The target is an RNA 2',3'-cyclic phosphodiesterase from Streptomycetaceae. The binding site spans several strands and their surrounding loops, mixing aromatic and proline surfaces with arginines. The starting design, a 65-residue minibinder, meets it mainly with its second and third helices.

Target sequence: MRLFAAVLPPPAATVELAAAVAPLHALPGADQLTWTGRAGWHFTLAFYGEVEPETLPELYTRLGRAAHRNGAFQLRLKGGGTFSNRVLWAGASGGLPPMRRLAESAAAAGRRAGVSMEQHRVYTPHLTIARNRTDIDLAPYAAALATFEGQAWRAGELSLVRSNPPQPGVPGARPRYDTLTSWPLGE

Starting binder: RRLLELIAMGSEEGLLELEWEFDWFLIDFTYFGSPSPEWEREFDEAYDEFYEAFDALEERVRRAR

Computed backbone of the complex, before any changes:
């Protein structure tokens, strides 16, 4: 199973982001970008890759403990940026130190469950909005996002998400995400 | 390698699988903190490899119609 741990923005936050993203579709070249749908909006905390079924029980146990040891924190969607003129992303602000600790705990949970994990120095949240397959400059898109700031919301859950292949026989179908389990964060 | 196998399929099913692989690659590579020069090189190289695979496979699908 293709699995990752995430913080999922609540519906109210995704409505705000959708409103901020809507004007971007009027920018030159927007129809040549591949836009991530609202159902795909997430902040990845740990990437587990392909996880074997026999590993799941230990991973579930470790993730439940990781969630319990980390307190809930406040986030808001804020700003955006790009990776190499290829990926447009939205950022976050607020409780970034506790978010980083949760990401470290989620990575440690994977390692203790036997998942091969790469080490990372510093976690910074990225929410992918669009991909660029062209020579279109994403700088105007990122600049338009730079003024965006959503309302604060409580990040109170750690979610384990599965990526599924696009629906067969549907042209242009996107990968489908299922939340297998969510654990409430601690106090 | 895996991308070459998908291109050889030359089908709509191959395009959907390539889309799944690409999305998976992006999740893997974009949850990091501040990018390092090594990360940027690896990201750009892999991204270009995926784009070349998409271009080739889309062309094969178009010709097959």
């Amino acid at each position: 199973m293709r699995l990752f741990a995430a913080v999922l923005p609540p519906p109210a936050a995704t409505v705000e982001l959708a409103a901020a993203v809507a004007p971007l579709h009027a920018l030159p070249g927007a129809d040549q970008l591949t836009w991530t749908g609202r159902a795909g909006w997430h902040f990845t905390l740990a990437f587990y890759g392909e996880v074997e079924p026999e590993t799941l029980p230990e991973l579930y146990t470790r993730l439940g403990r990781a969630a319990h040891r980390n307190g809930a924190f406040q986030l808001r969607l804020k700003g955006g940026g790009t990776f190499s003129n290829r990926v447009l992303w939205a950022g976050a602000s607020g409780g970034l130190p506790p978010m980083r600790r949760l990401a470290e705990s989620a990575a440690a949970a994977g390692r203790r469950a036997g998942v091969s994990m790469e080490q990372h120095r510093v976690y910074t949240p990225h929410l992918t909005i669009a991909r660029n397959r062209t020579d279109i400059d994403l700088a105007p898109y990122a600049a338009a996002l730079a003024t965006f700031e959503g309302q604060a919301w409580r990040a109170g859950e750690l979610s384990l998400v599965r990526s599924n292949p696009p629906q067969p026989g549907v042209p242009g179908a996107r990968p489908r995400y299922d939340t297998l389990t969510s654990w409430p964060l601690g106090e | 390698r895996r991308l070459l196998e998908l291109i050889a399929m030359g089908s709509e099913e191959g395009l959907l699988e390539l889309e799944w692989e690409f999305d998976w690659f992006l999740i893997d590579f974009t949850y990091f903190g501040s990018p390092s020069p090594e990360w940027e090189r690896e990201f750009d190289e892999a991204y270009d490899e995926f784009y070349e695979a998409f271009d080739a496979l889309e062309e094969r699908v178009r010709r097959a119609r």

All structures and outcomes here are computed, and none has experimental support. Each step makes swaps in the current lead and is compared with it. Swapped residues are always the binder's, and the partners they contact are the target's.

Does Asp28→Glu push predicted affinity up or down? Up. Either side chain rests against the target's Phe47 from the second helix, so that contact alone does not explain the gain. Elsewhere, binder Thr30 gains a side-chain hydrogen bond to His126 and binder Tyr51 one to Arg131, while binder Gly33 loses its backbone bond to Val122. The longer acid may seat the helix differently. This variant becomes the current lead.

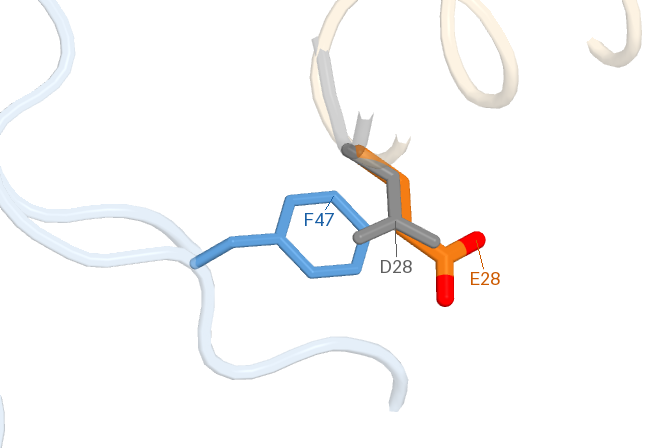
Asp28→Glu beside target Phe47, with the old side chain gray, the new one orange and target residues blue. These views use one predicted model apiece and draw its polar contacts as dashes; some don't hold up in repeat predictions, and the text doesn't count them.

What does Glu28→Ala + Glu40→Asp + Phe43→Leu do to predicted affinity? It reduces it. Ala28 still touches Phe47. In the third helix, Asp40 sits more firmly against Ser84, and Leu43 keeps Arg86 but trades Val87 for Phe83. Smaller side chains may fill the interface less well, though no single swap can be blamed.

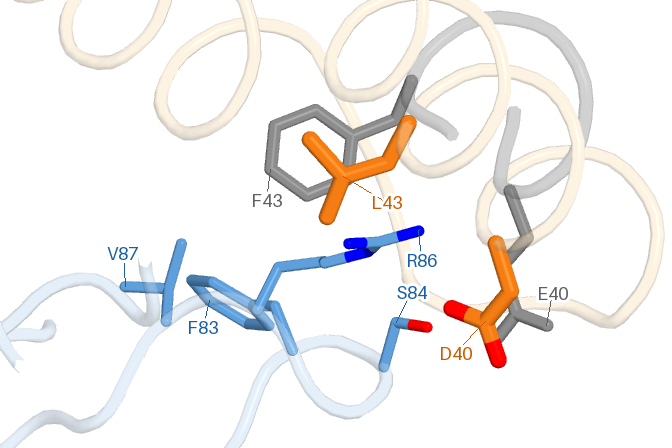
Phe43→Leu and Glu40→Asp with target Phe83, Ser84, Arg86 and Val87.

With Trp20→Thr + Tyr31→Thr + Phe43→Asp, does modelled binding drop? Yes, steeply, and the binder can no longer be placed reliably. In the lead, Trp20 lies against Arg2, Pro165, Pro166 and Pro175 and hydrogen-bonds to Ser163 and the Asn164 backbone. Tyr31 covers Thr44 through Phe47, and Phe43 meets Arg86 and Val87. Removing these rings together probably costs too much buried surface.

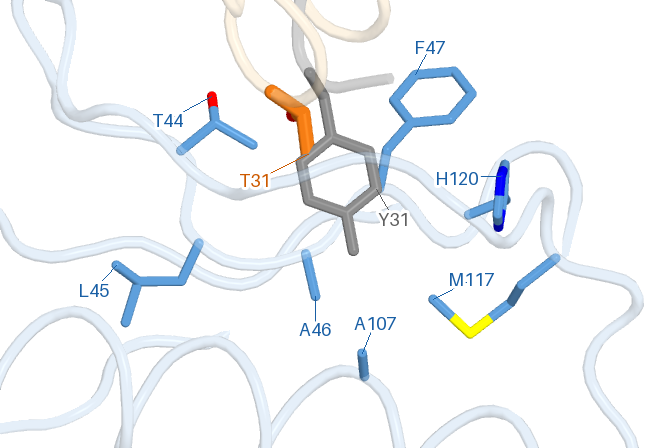
Tyr31→Thr with target Thr44, Leu45, Ala46, Phe47 and His120.

Does Thr30→Glu compromise predicted binding relative to the current lead? Yes, it does. Thr30, late in the second helix, touches Phe83 and hydrogen-bonds to His126. Glutamate stays against His126 and bonds to Thr128 instead, but leaves Phe83. A new hydrogen bond may not repay the cost of partly burying a charge.

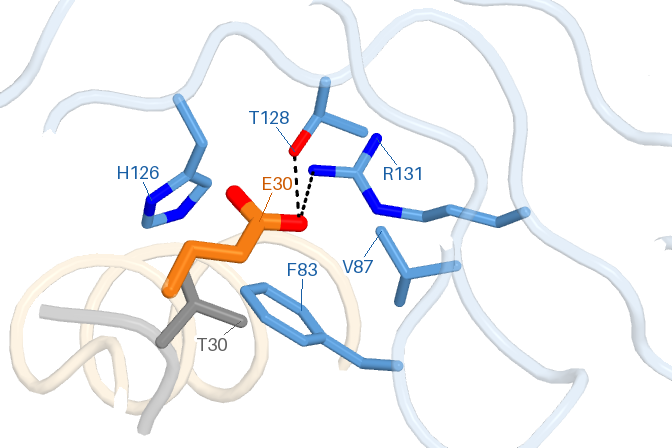
Thr30→Glu with target Phe83, His126 and Thr128.

Is it true that Glu19→Arg + Trp24→Ile + Tyr31→Ser leaves computed binding unaffected? No, it falls. Glu19 forms salt bridges with Arg131 and Arg174, whereas arginine only grazes the nearby loop. Trp24 spreads over Arg2, Leu3, Phe4, Phe47, Gly49 and Ser163, of which isoleucine retains Arg2 and Phe47. Ser31 reaches only Thr44. Charge pairing and packing suffer together, so their shares are unknown.

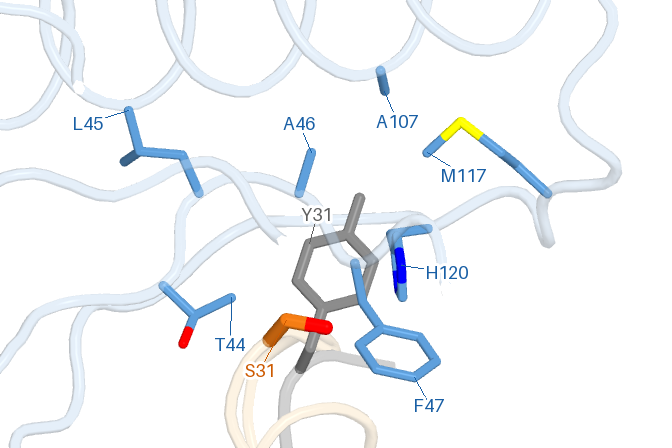
Tyr31→Ser with target Thr44, Leu45, Ala46, Phe47 and His120.

Which way does Glu13→Gln + Leu16→Ala + Ile27→Tyr move predicted affinity? Far down, leaving no dependable model of the complex. Glu13 has no lasting partner, and Leu16 leans on Pro166. Ile27 nestles among Phe4, His42, Phe47 and Tyr177, where tyrosine may be too bulky. That is a plausible cause, but it is not tested alone.

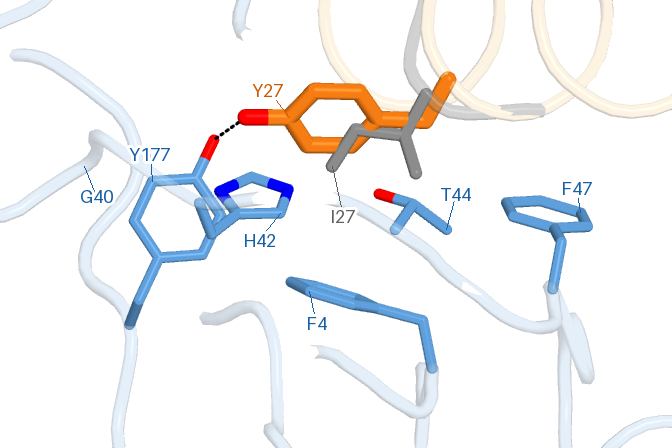
Ile27→Tyr with target Phe4, His42, Phe47 and Tyr177.

What is the expected effect of Tyr47→Trp on affinity? It lowers it. Tyr47, in the third helix, hydrogen-bonds to the backbone of Arg86 and Asn132. Tryptophan touches both and adds Val87, but without the hydroxyl it makes neither bond. Binder Asp44 and Tyr51 also lose their hydrogen bonds, suggesting that the larger ring disturbs these particular neighbors.

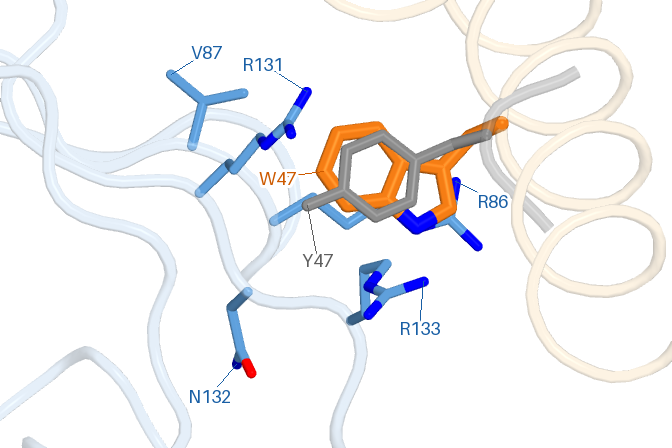
Tyr47→Trp with target Arg86, Val87 and Asn132.

Does modelled binding drop with Asp44→Asn? No, it holds about steady. The amide replaces a salt bridge to Arg86 with a hydrogen bond. It lets go of Ser84, but binder Glu40 picks up that partner, which may compensate. The current lead keeps Asp44.

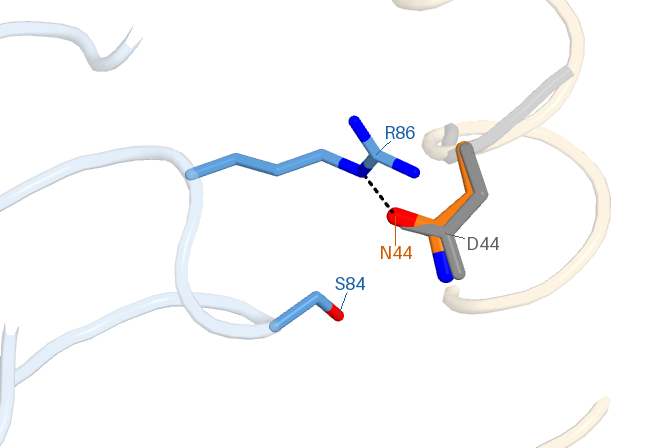
Asp44→Asn with target Ser84 and Arg86.

Does Trp24→Tyr + Ile27→Thr + Asp44→Met compromise predicted binding? Yes, severely, and the binder's position becomes uncertain. Trp24 and Ile27 jointly cover Phe4 and Phe47, and smaller, more polar replacements probably cover them poorly. Methionine also cannot reproduce Asp44's polar links to Ser84 and Arg86. These effects cannot be separated.

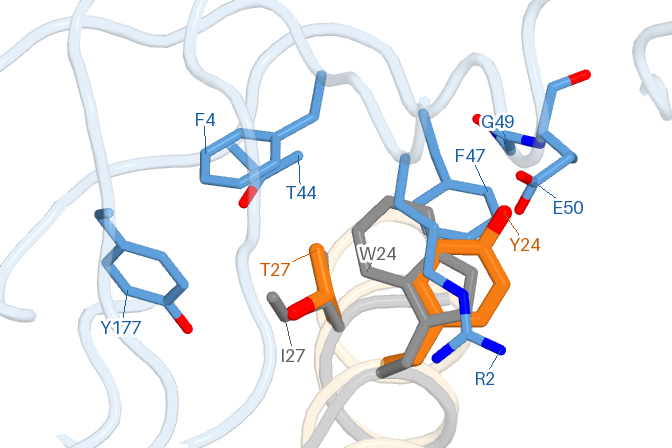
Trp24→Tyr and Ile27→Thr with target Arg2, Phe4, Phe47, Gly49 and Tyr177.

Would Phe22→Ile leave predicted binding unaffected? No, it weakens. Both residues contact Arg131 from the second helix, and after the swap binder Tyr51 loses its hydrogen bond to that arginine. A flat aromatic face can stack against arginine's charged group, which may be what isoleucine lacks.

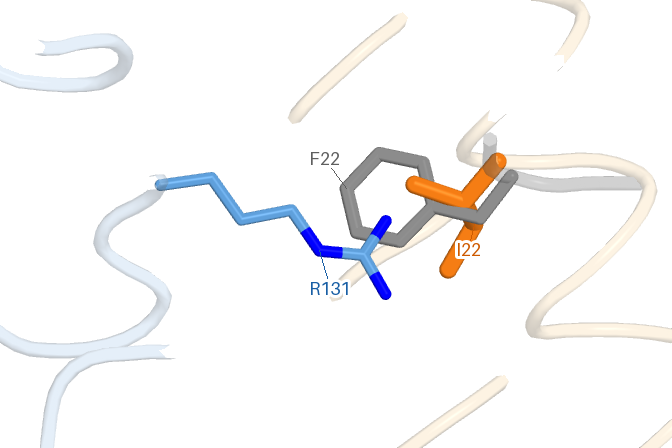
Phe22→Ile beside target Arg131.

Does Glu19→Lys + Asp44→Leu + Asp48→Glu send computed affinity up or down? Down. Lys19 forfeits the salt bridges to Arg131 and Arg174. Leu44 touches Ser84 but gives up Arg86, while Glu48 preserves its own bridge to that arginine. Both variants with a positive residue at 19 fare worse, consistent with repulsion, though neither isolates it.

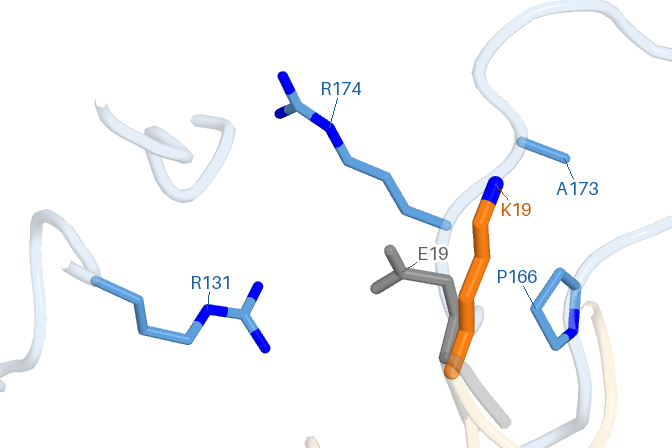
Glu19→Lys with target Arg131, Pro166, Ala173 and Arg174.

What does Glu21→Arg + Asp44→Asn + Tyr51→Asp do to predicted affinity? It raises it. Asp51 exchanges tyrosine's hydrogen bond to Arg131 for a salt bridge with Arg133, and Asn44 hydrogen-bonds to Ser84 and Arg86. Arg21 looks unfavorable, replacing a salt bridge to target Arg2 with a like-charge encounter. Since Asn44 alone changes little, Asp51 is a tempting explanation, but an unproven one. All three swaps enter the current lead.

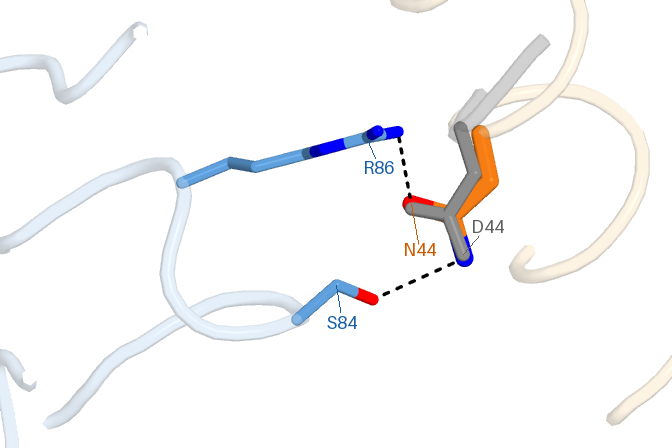
Asp44→Asn with target Ser84 and Arg86.

With Tyr31→Ala, does modelled binding drop? No, it stays about level. At the end of the second helix, alanine keeps Thr44 and gives up Leu45, Ala46 and Phe47. The ring apparently contributes less than its contacts imply, which points suspicion toward the accompanying swaps in the earlier Tyr31 variants. The current lead is unchanged.

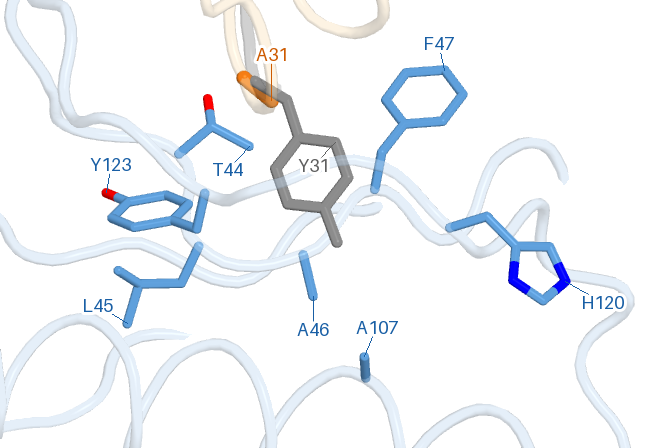
Tyr31→Ala with target Thr44, Leu45, Ala46 and Phe47.

Does Thr30→Leu compromise predicted binding? No, it roughly matches the current lead. The side chain shifts from Phe83 to Val87, exchanging one nonpolar partner for another. Taken with the glutamate result, this suggests that the position tolerates bulk better than negative charge. Thr30 stays.

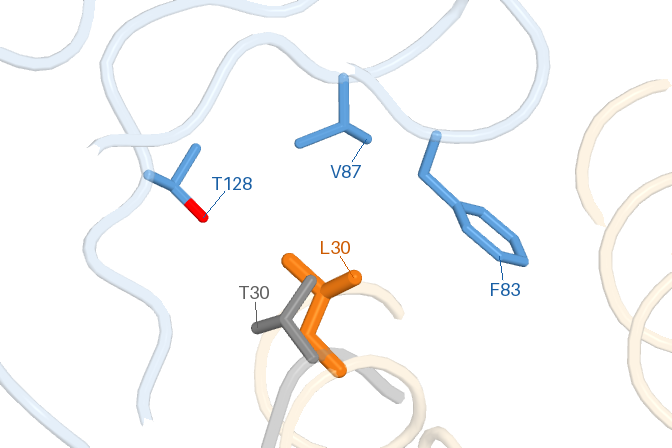
Thr30→Leu with target Phe83, Val87 and Thr128.

Is it true that Arg2→Thr + Tyr31→Ala + Tyr47→Trp leaves expected binding unaffected? No, it rises. Binder position 2, in a loop, has no lasting target contact before or after, and Ala31 again keeps only Thr44. Trp47 lies against Arg86, Asn132 and Arg133, giving up tyrosine's bond to the Asn132 backbone. Tryptophan alone hurts in the earlier lead, so its new neighbors, Asn44 and Asp51, may matter, but the contacts do not settle the source of the gain. All three swaps are kept.

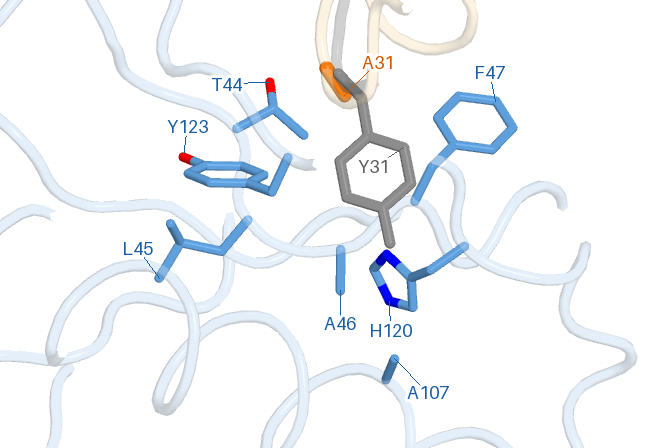
Tyr31→Ala with target Thr44, Leu45, Ala46 and Phe47.

That variant is the best overall and is predicted to bind far better than the start, with a confidently modelled interface. It carries Arg2→Thr + Glu21→Arg + Asp28→Glu + Tyr31→Ala + Asp44→Asn + Tyr47→Trp + Tyr51→Asp.

Final binder: RTLLELIAMGSEEGLLELEWRFDWFLIEFTAFGSPSPEWEREFNEAWDEFDEAFDALEERVRRAR

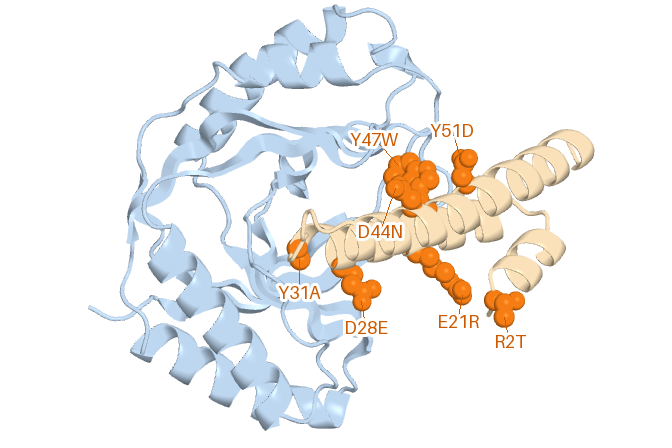
The final complex, with the target pale blue, the binder pale orange and side chains that differ from the start as orange spheres.

The predictions favor a second helix with a nonpolar core: binder Trp20 against the target's prolines, and Trp24 and Ile27 over target Phe4 and Phe47, although these are only tested in combination. Single swaps favor glutamate over aspartate at binder position 28 and phenylalanine over isoleucine at 22. Position 30 accepts threonine or leucine, and 31 can be small.

Around the target's arginines, the favored designs place acids: binder Glu19 by Arg131 and Arg174, Asp48 by Arg86, and Asp51 by Arg133. The third helix also keeps Phe43, a hydrogen-bonding side chain at 44, and an aromatic at 47 whose best size seems to depend on context. The predictions argue against glutamate at 30 and, less directly, against positive charge at 19, nonpolar residues at 44, and resizing the core at 20, 24 and 27.